Interviewer: The target is a RelE/ParE family type II toxin-antitoxin system toxin from Erysipelotrichales: MDLNYRILYTDSAIDDLDKILSYLSGYKNPFILIKLKHDIDENLERIRLHPKSHPVILKRHQYEYRKLIICHYIFVYFVDSANKEITIFRIFHELEDYQNRLGTTNDY

The starting nanobody, numbered sequentially like the target: QLQLVESGGGLVQAGGSMRLSCAASGSFSRGRFGWHRQAPGKQRELVAAIILILTTYDDSVKGRFTISRDNTKNTVYLQMNSLKVEDTAVYYCARSRGSTGRPDYWGQGTQVTVSS

All structures and outcomes here are computed predictions, not measurements.

Should the binder's Gly98Pro go into affinity maturation? This CDR3 glycine only grazes target Tyr9 and Asp11.

Designer: Yes; predicted binding improves greatly, making this the current lead. Pro98 forms a backbone-to-backbone hydrogen bond with target Tyr9 and rests against Ile14, though binder Ser99 loses its bond to target Tyr108. Proline's rigidity probably holds the loop against the target's strand.

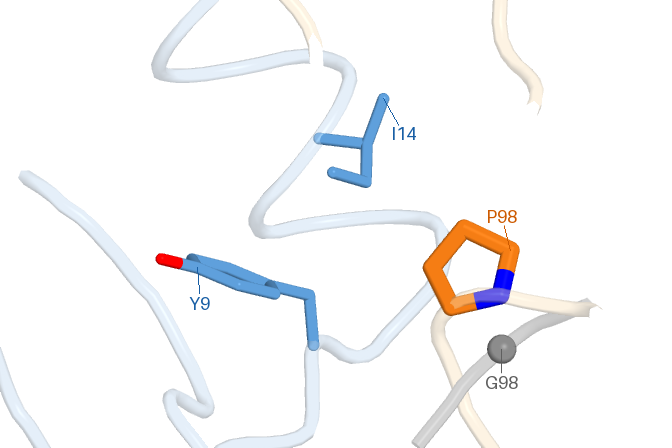
Gly98Pro is shown with the old residue gray, the new orange, and target Tyr9 and Ile14 blue. These views use one predicted model apiece and draw its polar contacts as dashes; only those that persist from model to model count as bonds in the text.

Interviewer: Would Ile51Val with Pro98Gly strengthen the grip? Both existing residues contact target Tyr9 and Ile14.

Designer: No, the predicted grip is far weaker. The pose shifts: Val51 keeps both contacts, but Gly98 bonds to target Asp11, and CDR3 loses its backbone pairing with Tyr9, plausibly through added flexibility.

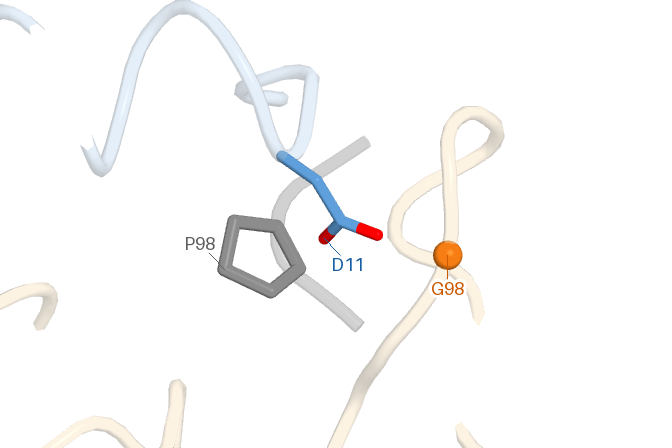
Pro98Gly appears beside target Asp11.

Interviewer: Sort Leu54Trp with Pro98Val: stronger, weaker or unchanged. In CDR2, Leu54 touches target Leu17, Lys37 and Ile40; Pro98 pairs with target Tyr9.

Designer: Predicted far weaker, with no reliable pose. Tryptophan may crowd the target's helices, but losing proline could also matter.

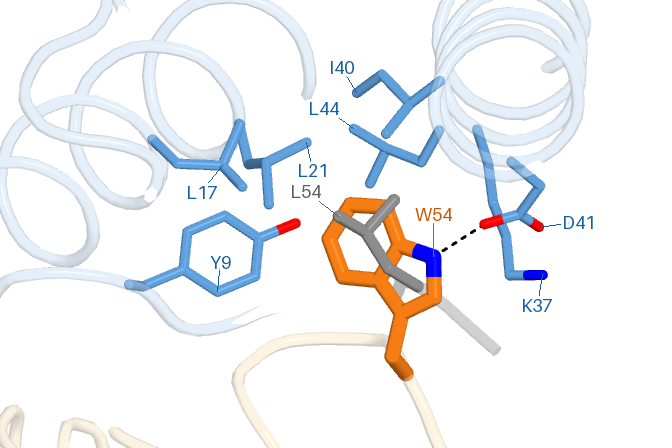
Leu54Trp appears among target Leu17, Lys37 and Ile40.

Interviewer: Does Leu54Ala with Thr100Gly gain or lose affinity? That trims the same leucine and a CDR3 threonine brushing target Arg6 and Leu8.

Designer: It loses predicted affinity heavily. No dependable pose emerges to explain why, and neither substitution can be blamed alone.

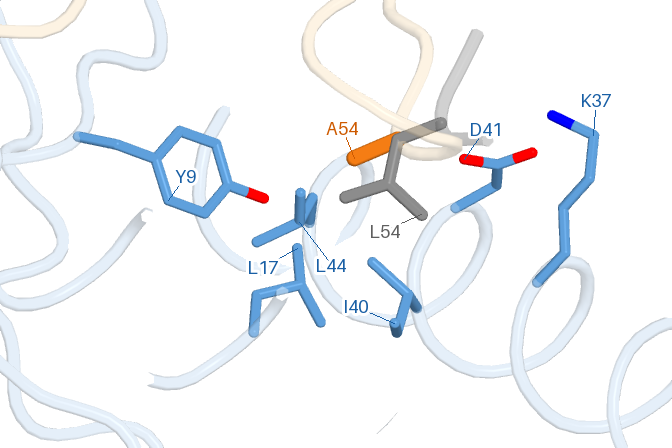
Leu54Ala appears with target Tyr9, Leu17 and Ile40.

Interviewer: Should Ile53Leu and Thr55Glu go forward? In CDR2, Ile53 lies against target Leu21 and Lys37, while Thr55 hydrogen-bonds to target Lys37 and Asp41.

Designer: Optional; predicted binding is about the same, so the current lead stays. Leu53 still covers target Leu21, and Glu55 makes a salt bridge with target Lys37 but drops Asp41, perhaps an even trade.

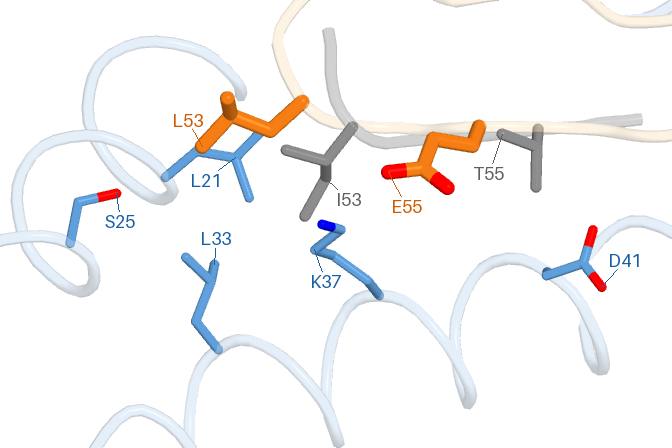
Ile53Leu and Thr55Glu appear with target Leu21, Lys37 and Asp41.

Interviewer: Would Arg30Lys with Pro98Gly tighten binding? In CDR1, Arg30 touches target Ile14 and forms salt bridges with Asp15 and Asp18; the proline pairs with target Tyr9.

Designer: No, modelled binding weakens sharply. Lys30 keeps both salt bridges, whereas CDR3 again loses its pairing with target Tyr9, making glycine the likelier cause.

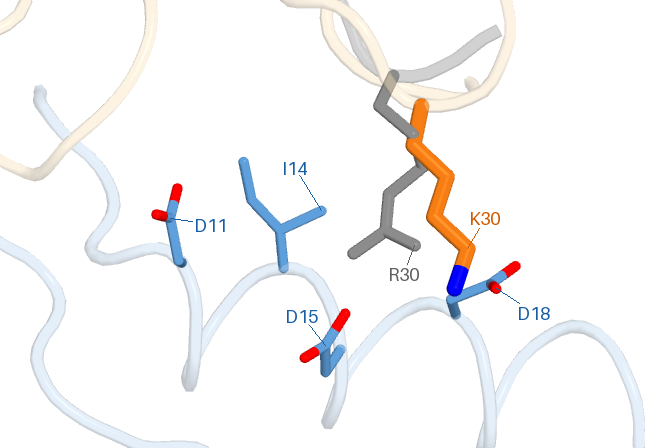
Arg30Lys appears with target Ile14, Asp15 and Asp18.

Interviewer: How would you classify Thr56Ser with Pro98Gly? Besides that strand-pairing proline, this replaces a CDR2 threonine skimming target Arg48.

Designer: A far weaker binder, by prediction. Ser56 makes no lasting contact, and the pairing with target Tyr9 disappears again. Binder Arg32 gains contacts, including a salt bridge to target Asp11, apparently without compensating.

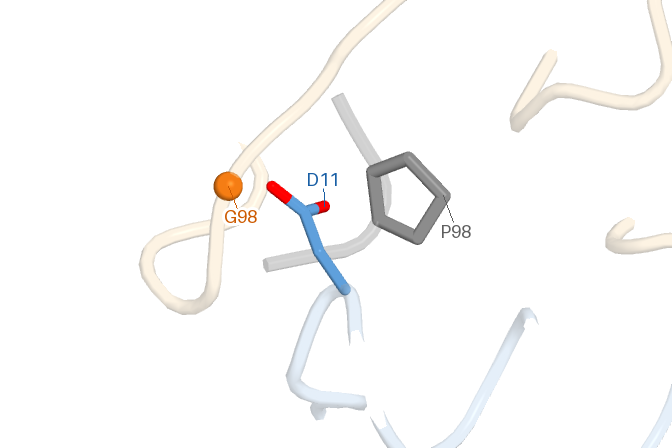
Pro98Gly is drawn with target Asp11.

Interviewer: Does affinity rise or fall with Arg30Trp and Ile51Met? The arginine pairs with target Asp15 and Asp18; the isoleucine touches Tyr9 and Ile14.

Designer: Predicted affinity falls steeply, and the pose is uncertain. Removing a positive charge beside two aspartates probably hurts, though methionine may contribute.

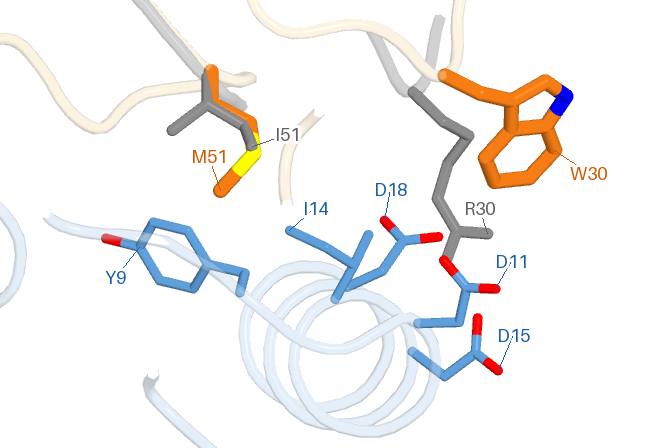
Arg30Trp and Ile51Met are overlaid on the earlier pose near target Tyr9, Ile14, Asp15 and Asp18.

Interviewer: Should Thr56Asp and Thr100Phe be kept? The first threonine grazes target Arg48, the second Arg6 and Leu8.

Designer: No; they undermine predicted binding. Asp56 forms a salt bridge with target Arg48 but approaches Glu45, whose repulsion may cancel the benefit. Phe100 merely brushes target Leu8.

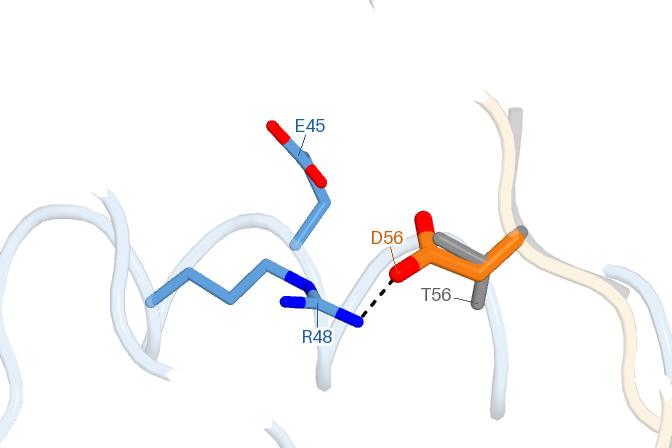
Thr56Asp appears with target Glu45 and Arg48.

Interviewer: Would Ser29Tyr with Arg30Lys strengthen the grip? In CDR1, Ser29 has no stable contact, while Arg30 bridges target Asp15 and Asp18.

Designer: Yes, predicted binding strengthens, and both join the current lead. Tyr29 leans on target Asp18 and hydrogen-bonds to it, while Lys30 preserves both salt bridges. Tyrosine's reach may explain the gain, but its effect isn't isolated.

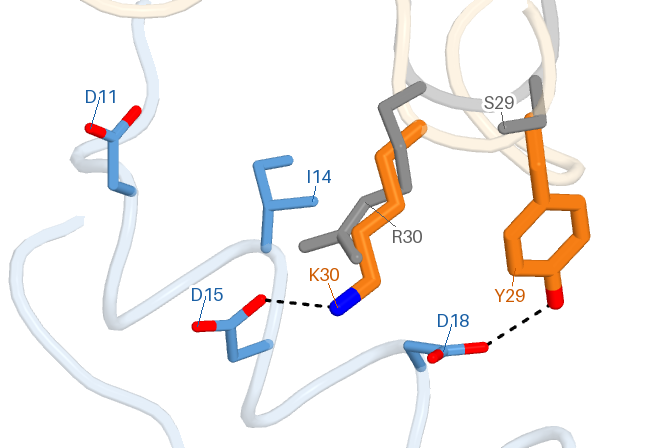
Ser29Tyr and Arg30Lys appear with target Ile14, Asp15 and Asp18.

Interviewer: Is Pro98Trp stronger, weaker or unchanged? The proline now bonds to target Tyr9 and nestles against it and Ile14.

Designer: Predicted weaker. Trp98 retains those contacts and adds a hydrogen bond to target Asp11, so contacts don't explain the loss. Proline's backbone constraint may be what is missing.

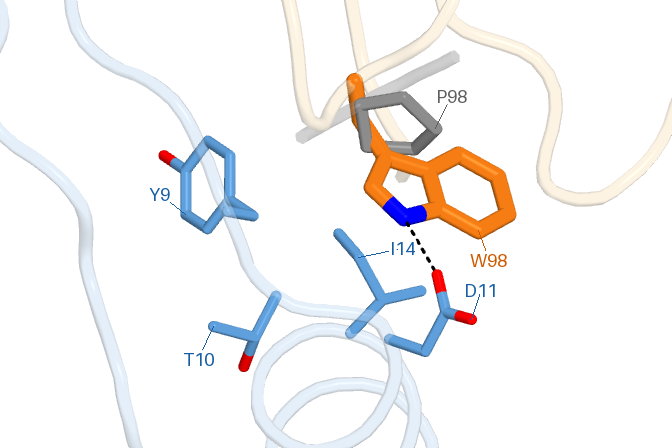
Pro98Trp appears with target Tyr9, Asp11 and Ile14.

Interviewer: Does Ile53His with Ser99Tyr gain or lose affinity? The isoleucine meets target Leu21 and Lys37; the serine's backbone pairs with Tyr9.

Designer: It suffers a large predicted loss, without a trustworthy pose. Polar histidine may suit target Leu21 poorly, or tyrosine may crowd the strand.

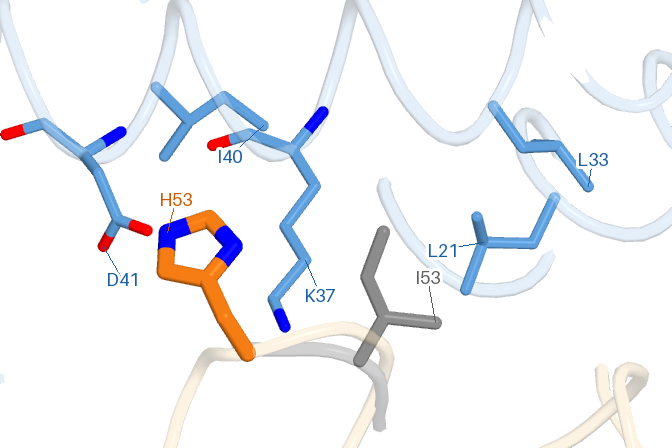
Ile53His appears with target Leu21 and Lys37.

Interviewer: Should Pro98Met and Ser99Ile advance? Both existing residues bond to target Tyr9's backbone.

Designer: No; computed binding is much worse. Met98 touches target Ile14, and Ile99 touches target Thr10 and Tyr108, but both backbone bonds vanish. Hydrophobic contact seemingly cannot replace that pairing.

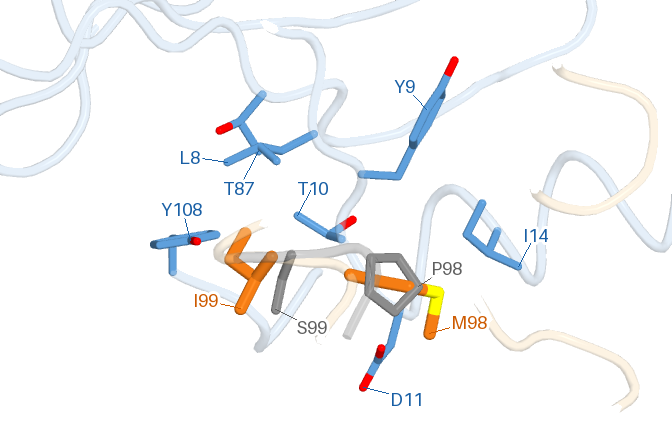
Pro98Met and Ser99Ile appear with target Tyr9, Thr10, Ile14 and Tyr108.

Interviewer: Would Leu52Asn with Thr100Leu improve the hold? The CDR2 leucine sits against target Leu17, Asp18 and Leu21; the threonine now makes a backbone hydrogen bond with Arg6.

Designer: No, the predicted hold is far weaker, with no settled pose. Asparagine probably matches those helical leucines poorly, although Thr100Leu may share responsibility.

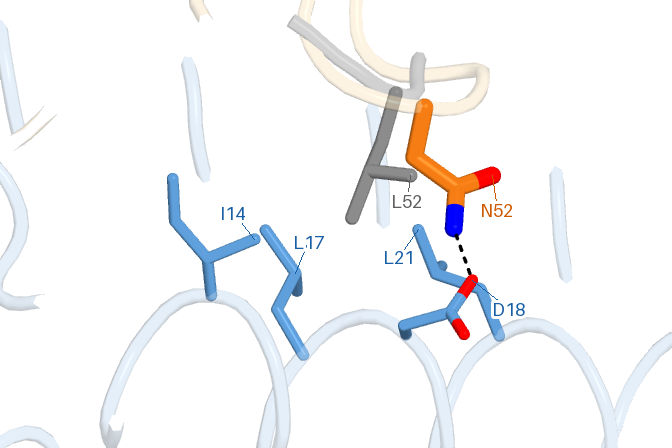
Leu52Asn appears with target Leu17, Asp18 and Leu21.

Interviewer: Where does Pro98Gly with Thr100Gly belong? The existing residues bond to target Tyr9 and Arg6, respectively.

Designer: Among the far weaker binders, as modelled. Gly98 bonds to target Asp11 instead, Gly100 hardly makes contact, and Ser99 releases target Tyr9. The loop is probably too flexible.

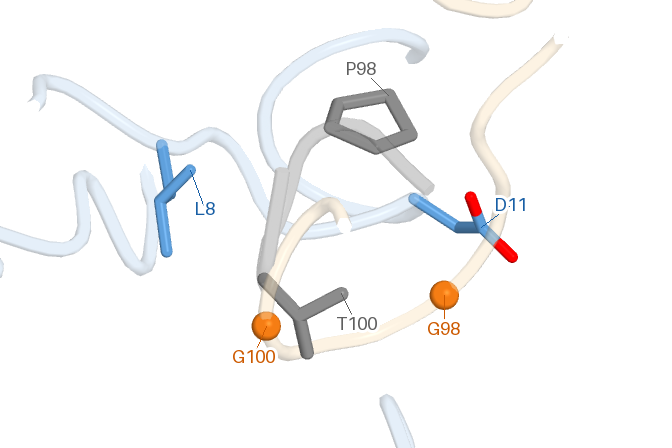
Pro98Gly and Thr100Gly appear with target Leu8 and Asp11.

Interviewer: Is affinity gained or lost with Lys30Trp and Ile53Trp? The lysine bridges target Asp15 and Asp18; the isoleucine contacts Leu21 and Lys37.

Designer: Much predicted affinity is lost, and no convincing pose remains. Lost charge and added bulk are both plausible causes.

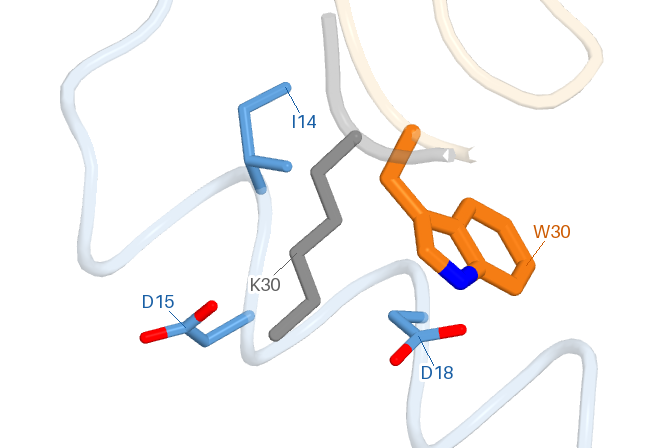
Lys30Trp is overlaid on the earlier pose beside target Ile14, Asp15 and Asp18.

Interviewer: Should Leu54Pro and Ser99His be included? The leucine now touches target Tyr9, Leu17 and Ile40; the serine pairs with Tyr9.

Designer: No; predicted binding drops sharply, leaving the pose unresolved. Proline might distort CDR2, and histidine might disturb CDR3's pairing.

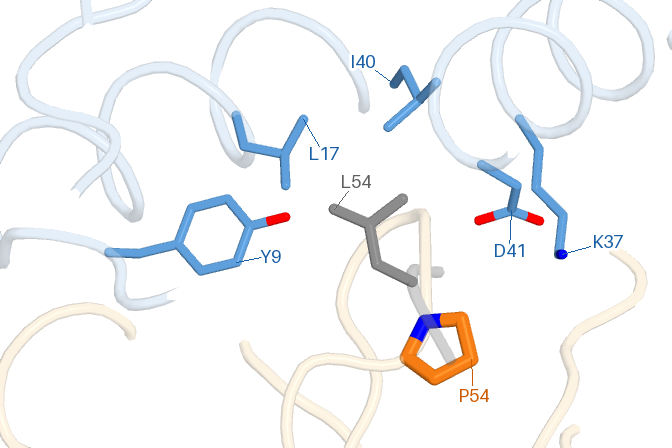
Leu54Pro appears with target Tyr9, Leu17 and Ile40.

Interviewer: Would Lys30Tyr with Ile53Glu strengthen binding? These replace the binder's partners for target Asp15 and Asp18, and for Leu21 and Lys37.

Designer: No, expected binding is far weaker, with no reliable placement. Tyrosine cannot form salt bridges, and glutamate puts charge near target Leu21; either could be costly.

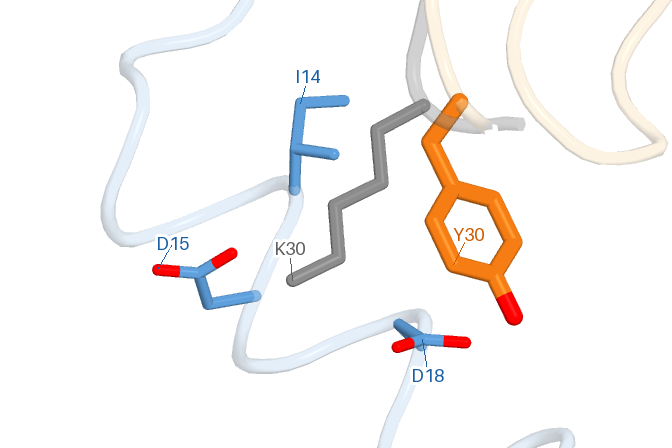
Lys30Tyr is overlaid on the earlier pose near target Asp15 and Asp18.

Interviewer: Does Ile51Val with Leu54Ala gain or lose affinity? The isoleucine touches target Tyr9 and Ile14; the leucine touches Tyr9, Leu17 and Ile40.

Designer: It gains predicted affinity and becomes the current lead. Val51 keeps target Tyr9, while Ala54 makes only glancing contacts. Binder Thr55 switches its hydrogen bonding from target Lys37 to Asp41, and binder Tyr57 gains a backbone bond with target Arg48. Smaller side chains may let CDR2 settle differently. Each substitution appeared earlier in a losing pair, so context seems to matter.

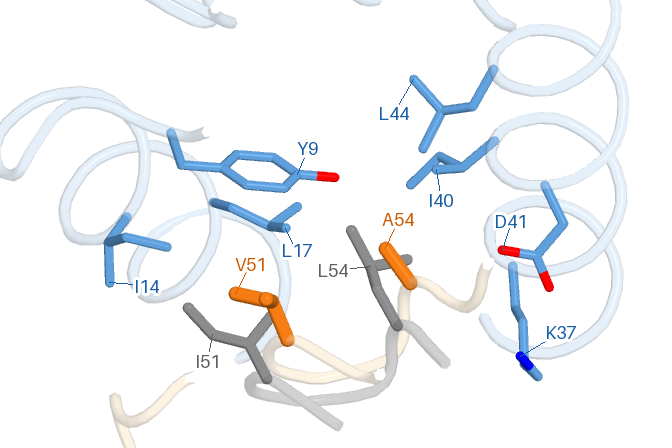
Ile51Val and Leu54Ala appear with target Tyr9, Ile14, Leu17 and Ile40.

Interviewer: Which design ranks highest overall?

Designer: The one carrying Ser29Tyr, Arg30Lys, Ile51Val, Leu54Ala and Gly98Pro, predicted to bind far better than the start, with a confidently modelled interface: QLQLVESGGGLVQAGGSMRLSCAASGSFYKGRFGWHRQAPGKQRELVAAIVLIATTYDDSVKGRFTISRDNTKNTVYLQMNSLKVEDTAVYYCARSRPSTGRPDYWGQGTQVTVSS

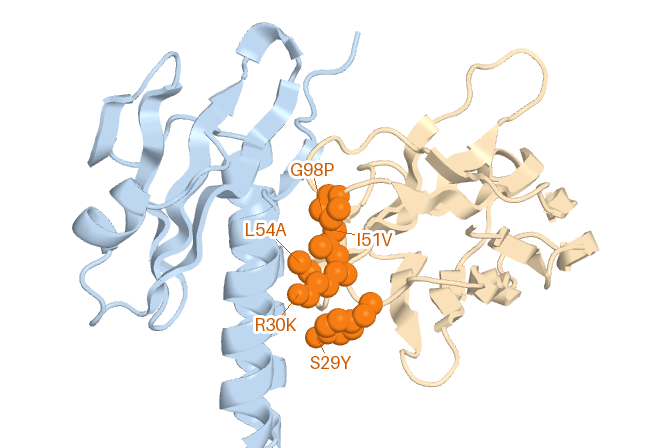
The final complex shows the target pale blue and the binder pale orange, with substituted side chains as orange spheres.

Interviewer: What does this target want from a binder?

Designer: The predictions favor backbone pairing with target Tyr9 through binder Pro98 and Ser99, with proline the best-supported choice. On the target's helices, they favor a positive residue at binder position 30 near Asp15, tyrosine at binder position 29 against Asp18, and aliphatic side chains at binder positions 52 and 53 over Leu17 and Leu21. Compact Val51 and Ala54 do well together in this binder, with Thr55 bonding to target Asp41.

They disfavor replacing Pro98, even when contacts are added. On evidence from paired substitutions only, they also discourage aromatics at binder position 30, polar residues at 52 or 53, tryptophan at 53 or 54, proline at 54, aspartate at 56, and bulk at 99.